Student: The target is the flagellar protein FlgN from an Anaerolineae bacterium.

Target sequence: MTTPTENAEALYNVLFDQAQAYRQLIELALQERIALEANDMAQLADVTRSKESIAEKFFHWDNARATITAHLAAQLNLSTAAPLSDIIMGFDAADFPLQTEFMQGLKEMRQEFVKLVEQLLMLYHGNRMLLEAGLARVNATFDYISSASLPRNGQYTAKGRNHVPPQDTAGNVLNWQA

Starting minibinder: MLSKLLRAVRYWRVILELVLDLKKDLPPGESDTSESSEELLEELDELEELLEEIYEEREEEEERLEEERR

A model of the two together, with the target as the first chain:
């Protein structure tokens, strides 16, 4: 059985470890942007594997945080879905002897997470645009390769519509062989 | 290339779910979180759907080419 003070300390420790992992994810998102801007798919794959490794650890921390938070909520007679701010207010209202410095540390850690979330969301939006651009290049390359693997000098044209003879526009698709 | 792009998108889904779980524990700030969370998931779903459509088109084209060889 763990006391409310012990659960609060465990919560702080999990939040501290998660903050470090979020900073690593931010660094990887910056590296992802570099790889996408350079069209460097090998680097993108390396960054994605590194994100995967961190996400696996984060899954465990997230579960630990949820478990500790649910225990704290129950100890404070709050919903088990209570957000961290409600739990902090519950400690203020309950007559639990938490030191002022520890409560301030929890509040500061929460504010740090707000900053990290905002940074990650900004990087997501930027990287989403780059992922869409990479996808557009893949589509263009596929149409070109399909055209080249069918009779190049004859005439060929596939799919999409395409067959259409696509065209001058297309430069894209045909049904022919070289 | 396409598989690497799809994998990158799928791990953004994992990251966004972690971020959204964390946002539940944060105060709903002036940066407004509920609309942003829904928009984030919709944006990711749209990108995943586009990638899946491209995979389906490529599977259909490969099947058609195989049938033409008969």
């Amino acid at each position: 059985m763990t006391t409310p003070t012990e659960n609060a300390e465990a919560l702080y420790n999990v939040l501290f470890d998660q903050a470090q992992a979020y900073r690593q994810l931010i660094e990887l998102a910056l590296q992802e942007r570099i790889a996408l801007e350079a069209n460097d798919m090998a680097q993108l794959a390396d960054v994605t594997r590194s994100k995967e490794s961190i996400a696996e650890k984060f899954f465990h921390w997230d579960n630990a945080r949820a478990t500790i938070t649910a225990h704290l909520a129950a100890q404070l007679n709050l919903s088990t879905a209570a957000p961290l701010s409600d739990i902090i207010m519950g400690f203020d209202a309950a007559d639990f002897p938490l030191q002022t410095e520890f409560m301030q540390g929890l509040k500061e850690m929460r504010q740090e997470f707000v900053k990290l979330v905002e940074q990650l969301l900004m990087l997501y939006h930027g990287n989403r645009m780059l992922l869409e651009a990479g996808l557009a290049r893949v589509n263009a390359t596929f149409d070109y390769i399909s055209s080249a693997s069918l009779p190049r000098n004859g005439q060929y044209t596939a799919k999409g519509r395409n067959h259409v003879p696509p065209q001058d526009t297309a430069g894209n698709v045909l049904n022919w062989q070289a | 290339m396409l598989s690497k792009l799809l994998r990158a998108v799928r791990y953004w889904r994992v990251i966004l779910e972690l971020v959204l779980d964390l946002k539940k524990d944060l105060p709903p700030g002036e940066s407004d979180t509920s609309e942003s969370s829904e928009e984030l998931l919709e944006e990711l779903d749209e990108l995943e759907e586009l990638l899946e459509e491209i995979y389906e088109e490529r599977e259909e084209e490969e099947e058609r080419l195989e049938e033409e060889r008969r």

Tutor: Every structure and binding outcome here is predicted by computation rather than measured.

Student: What does Y11T do in the binder's first helix?

Tutor: The modelled interaction gets stronger, and this candidate becomes the parent sequence. The tyrosine lies against target T48 and E52 and hydrogen-bonds to E52. Threonine keeps that bond and trades T48 for target K51, so a compact hydroxyl side chain may fit better than the ring.

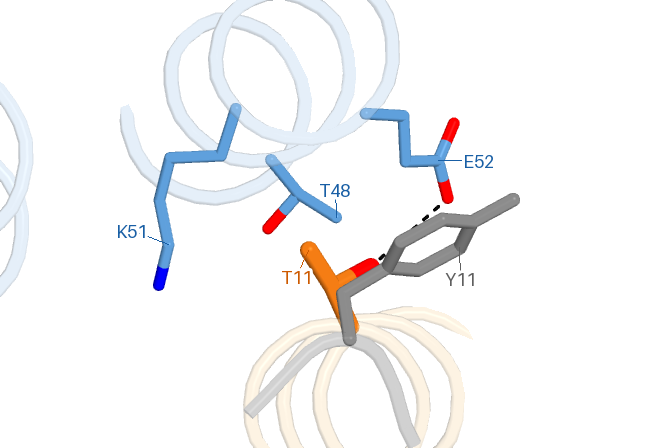
Y11T beside target T48, K51 and E52, with the old side chain gray, the new one orange and target residues blue. Here and below, any dashes link polar atoms that lie close in one sampled model; some don't hold up in repeat predictions, and the text doesn't count them.

Student: How about W12R, next door?

Tutor: It is predicted to bind worse, so W12 stays. Tryptophan touches target A29, E32, Y124 and N127 and hydrogen-bonds to E32. Arginine leaves A29 and E32, bonds to the Y124 backbone and reaches target R128 and L131. A positive charge may be poorly suited to these partly hydrophobic surroundings, especially near R128.

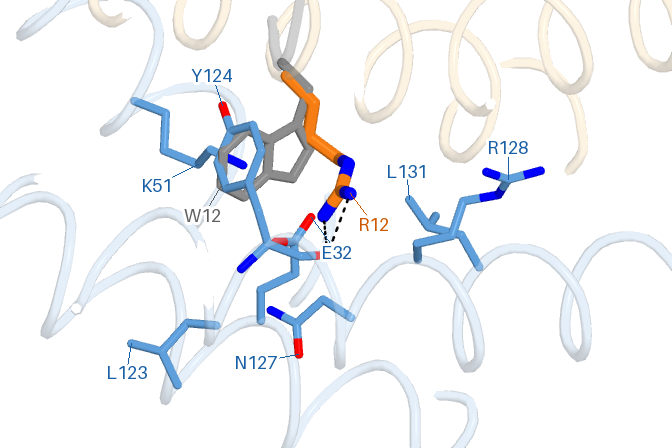
W12R among target E32, Y124, N127, R128 and L131.

Student: And P27N, in the binder's loop?

Tutor: Predicted binding is about the same, and the parent sequence keeps proline. Its ring rests against target R110 and V114, whereas asparagine hydrogen-bonds to R110 and leaves V114, apparently an even exchange.

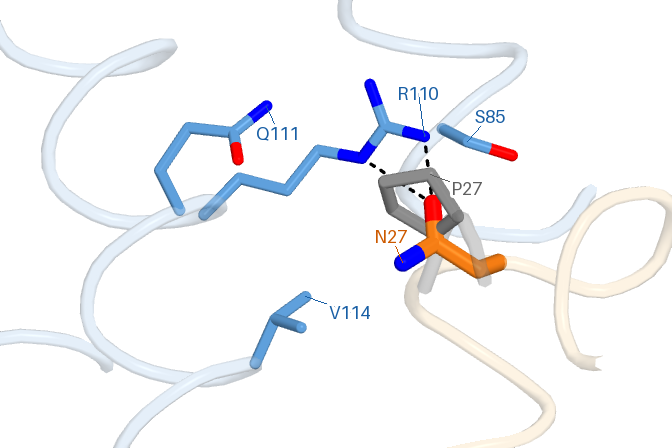
P27N near target R110 and V114.

Student: What happens with W12M?

Tutor: It performs on a par with the parent sequence in silico and is not adopted. Methionine also loses target A29 and E32, while touching Y124, N127 and L131. Losing the E32 bond therefore seems insufficient to explain the arginine result, and an uncharged, hydrophobic side chain may matter more.

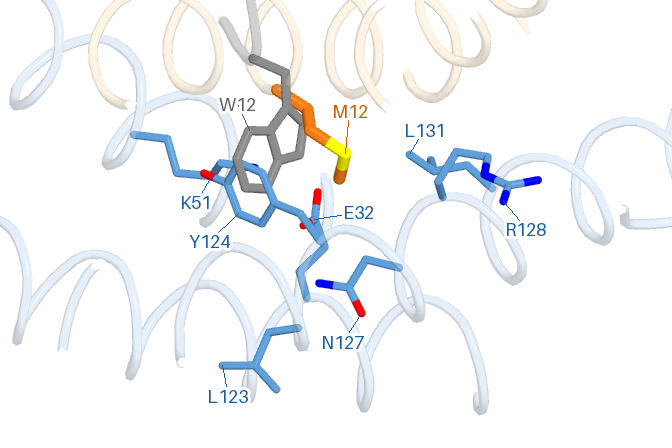
W12M with target E32, Y124, N127 and L131.

Student: Further along that helix, what about L18F?

Tutor: The modelled interaction is essentially unchanged, so leucine remains. It contacts target A55 and F58, with a hydrogen bond to target Y22 through its backbone. Phenylalanine gives up A55 and that bond and lies against F58, F59 and D62, with no evident benefit from the extra bulk.

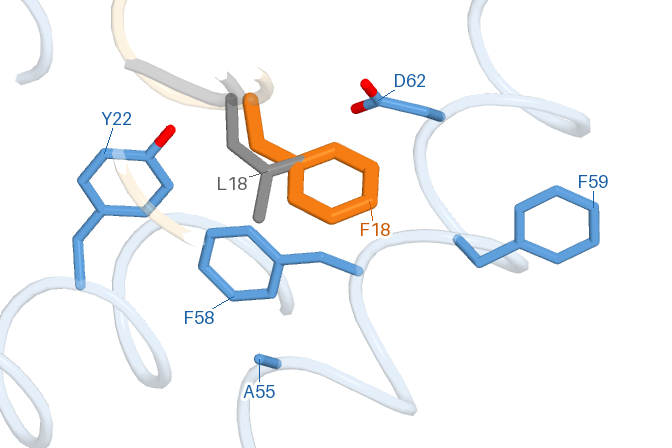
L18F with target Y22, A55, F58, F59 and D62.

Student: And a charge there, L18E?

Tutor: That is computed to be neutral too, and is set aside. Glutamate keeps the contact with target F58 and hydrogen-bonds to target Q18 and Y22. It also sits near the negative D62 of the target, where repulsion may cancel the gain.

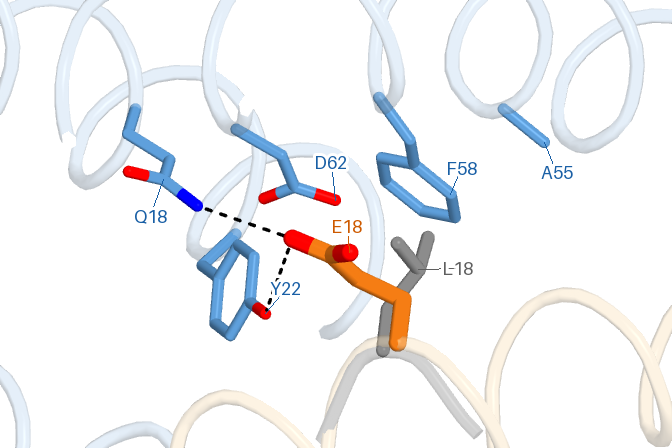
L18E with target Q18, Y22, F58 and D62.

Student: What about L18N together with I54K, in the second helix?

Tutor: The pair is predicted to boost binding, and both mutations enter the parent sequence. Asparagine stays against target F58 and hydrogen-bonds to Y22 and D62, without glutamate's repulsion. At binder position 54, isoleucine's contact with target L135 gives way to a lysine that touches V138 and hydrogen-bonds to N139. Either could help, but neither mutation appears alone, so the credit cannot be divided.

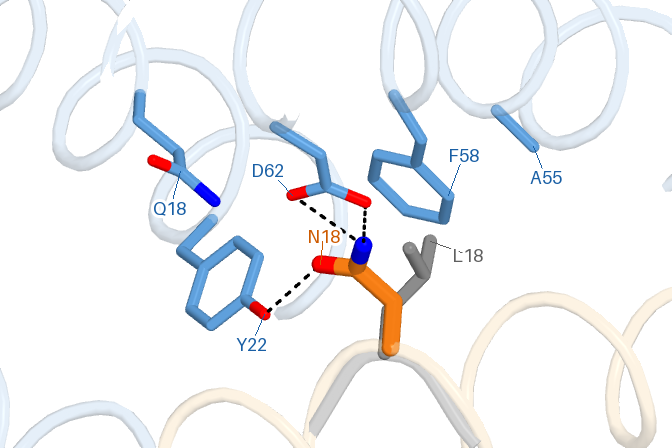
L18N with target Q18, Y22, F58 and D62.

Student: How does K23I fare, late in the first helix?

Tutor: It underperforms in silico, and lysine stays. Both side chains touch target V117, so the contacts leave the drop unexplained. Lysine's long, flexible chain may suit the spot better than a branched hydrophobic one.

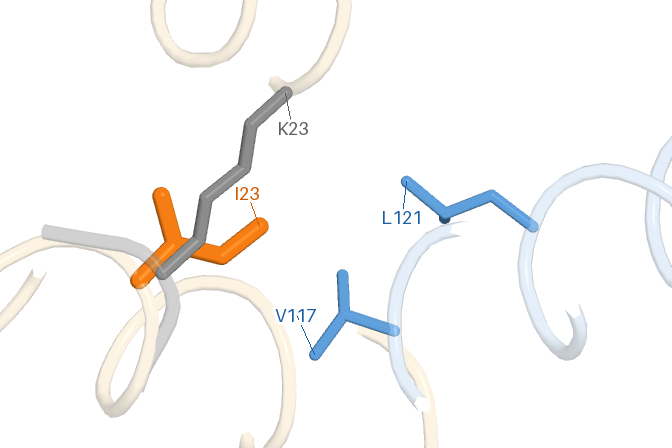
K23I beside target V117 and L121.

Student: And V9W, early in that helix?

Tutor: The modelled interaction gets weaker, so the parent sequence stands. Valine touches target L131, and tryptophan extends to Y124 and R128 as well. However, binder K54 loses its hydrogen bond to target N139, which suggests the large ring disturbs how the helices sit.

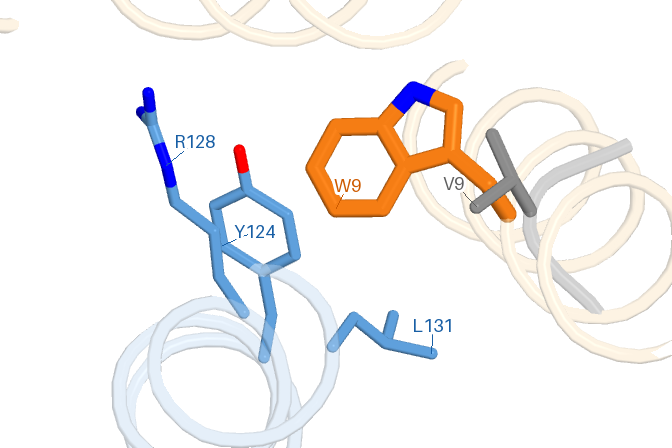
V9W against target Y124, R128 and L131.

Student: What does R7A do?

Tutor: It is predicted to bind about as well, and is not carried forward. Arginine lies along target T48 and E52 and forms a salt bridge with E52, while alanine only grazes T48. That bridge seems to contribute little overall.

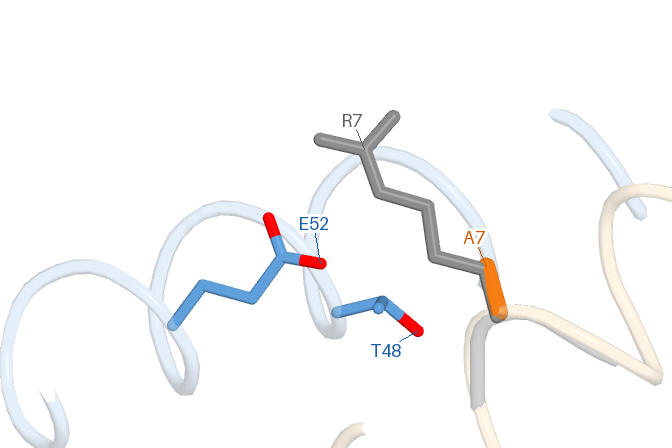
R7A near target T48 and E52.

Student: Back in the second helix, what about K54Y?

Tutor: This mutation is computed to be unfavorable, so K54 remains. Tyrosine still hydrogen-bonds to target N139 but loses lysine's contact with V138, and far away binder D25 loses its salt bridge to target R65. The N139 bond alone is apparently not enough, and lysine's flexibility or charge may count.

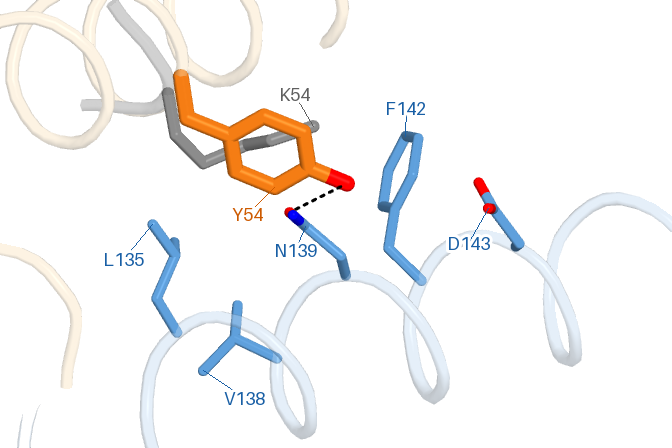
K54Y with target L135, V138, N139, F142 and D143.

Student: And K24F, toward the end of the first helix?

Tutor: It makes no clear difference to predicted binding, and the parent sequence is retained. Both residues merely brush target P83, so the ring has little to press against.

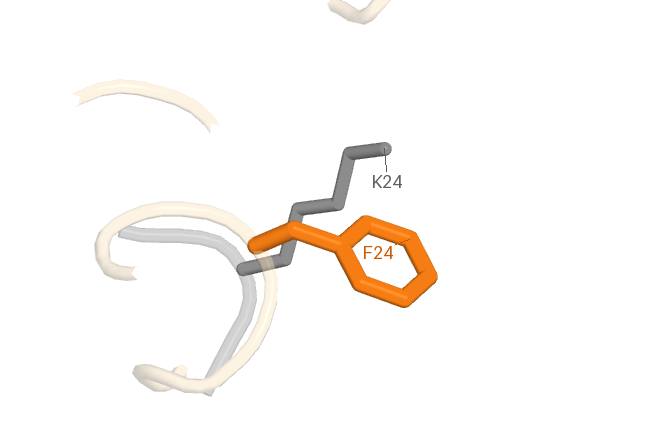
K24F, with no target residue close enough to be drawn.

Student: How about L22M, in the same stretch?

Tutor: The candidate ties with the parent sequence in silico, and leucine stays. Leucine contacts target Y22, R65 and F113, while methionine keeps F113 and swaps the others for V117. This patch appears to accept either hydrophobic chain.

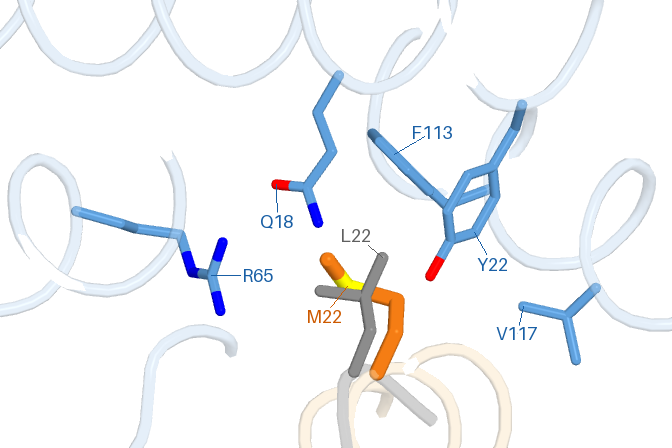
L22M among target Y22, R65, F113 and V117.

Student: What comes of K23V?

Tutor: It is predicted to diminish binding and is dropped. Valine touches target V117 as lysine does, but binder V19 loses target L121 and binder L50 loses target L135. As with isoleucine, branching close to the backbone may suit this helix poorly, or the lost charge may matter.

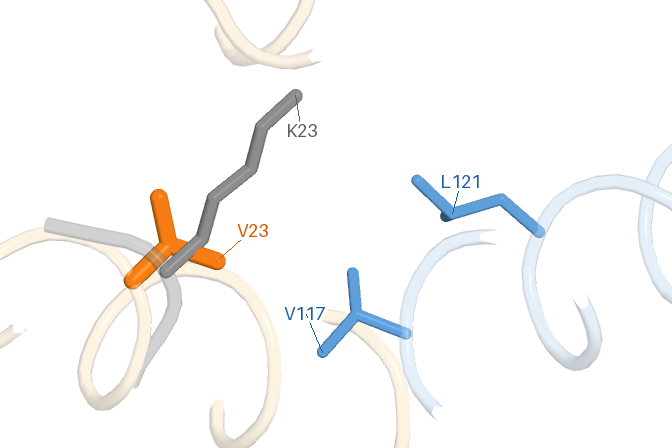
K23V beside target V117 and L121.

Student: What about V19I in the first helix with L51F in the second?

Tutor: Together they are predicted to bind worse, and neither is kept. Isoleucine meets the same target residues as valine: Y22, V117, L120 and L121. Phenylalanine adds target L131 to leucine's contact with L135, while binder E43 loses target R128. The added bulk may crowd the interface, though neither mutation can be singled out.

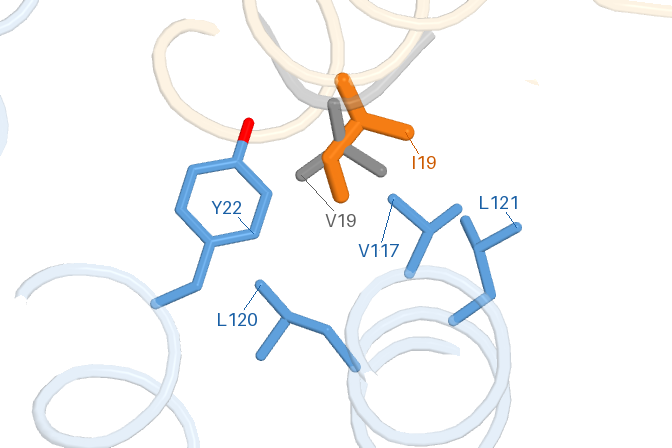
V19I among target Y22, V117, L120 and L121.

Student: And L50K, in the second helix?

Tutor: It outperforms the parent sequence in silico and replaces it. Lysine touches target L135 just as leucine does, presumably through its hydrocarbon stem, so the local contacts do not explain the gain. Elsewhere, binder N18 gains a hydrogen bond to target Q18, binder E30 gains one through the backbone with target E118, and binder D25 trades its salt bridge with target R65 for contact with P83. The binder may be settling a little differently.

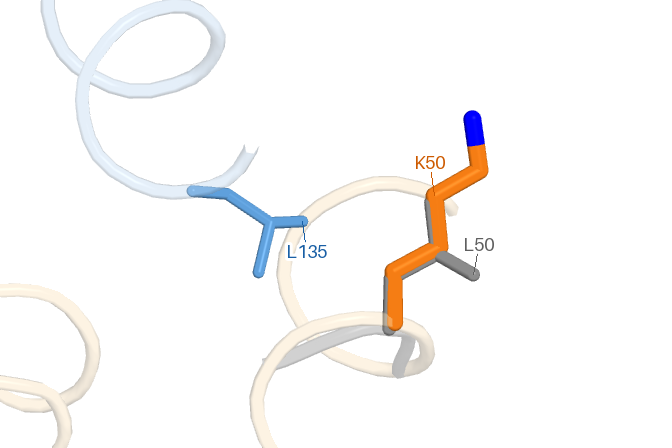
L50K beside target L135.

Student: Which design comes out best overall?

Tutor: The one carrying Y11T, L18N, L50K and I54K. It is predicted to bind far better than the starting design, and its interface is modelled with confidence.

Final sequence: MLSKLLRAVRTWRVILENVLDLKKDLPPGESDTSESSEELLEELDELEEKLEEKYEEREEEEERLEEERR

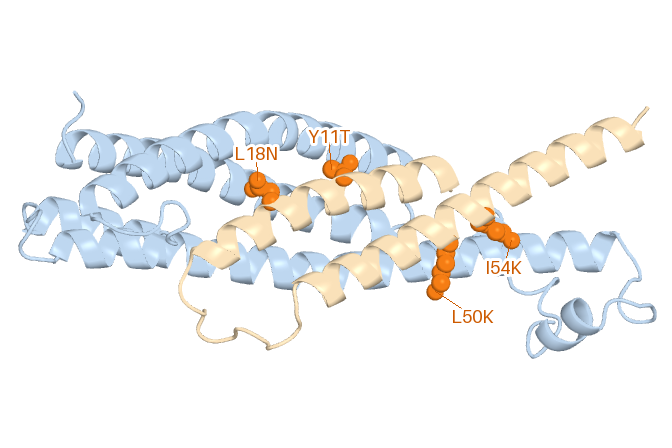
The whole final complex, with the target pale blue, the binder pale orange and side chains that differ from the start as orange spheres.

Student: So what does this target want from a binder?

Tutor: The predictions favor a hydrophobic core with well-placed polar residues around it. The binder's first helix carries much of the interface. Position 12 wants a sizable uncharged side chain, tryptophan or methionine, against target Y124 and N127. Position 22 takes leucine or methionine against target F113, and the valines at 9 and 19 meet target L131 and V117, respectively.

Among polar residues, the predictions favor threonine at binder position 11, bonded to target E52, and lysine at 23, beside target V117. In the second helix they favor lysine at 50, over target L135. Lysine at 54, bonded to target N139, is favored in combination with asparagine at 18, bonded to target Y22 and D62. Binder positions 7, 24 and 27 tolerate the replacements tried.

They argue against arginine at binder position 12, isoleucine or valine at 23, tryptophan at 9, tyrosine at 54, and enlarging 19 and 51 together. Added hydrophobic bulk brings no predicted gain in these candidates, even when it reaches more of the target.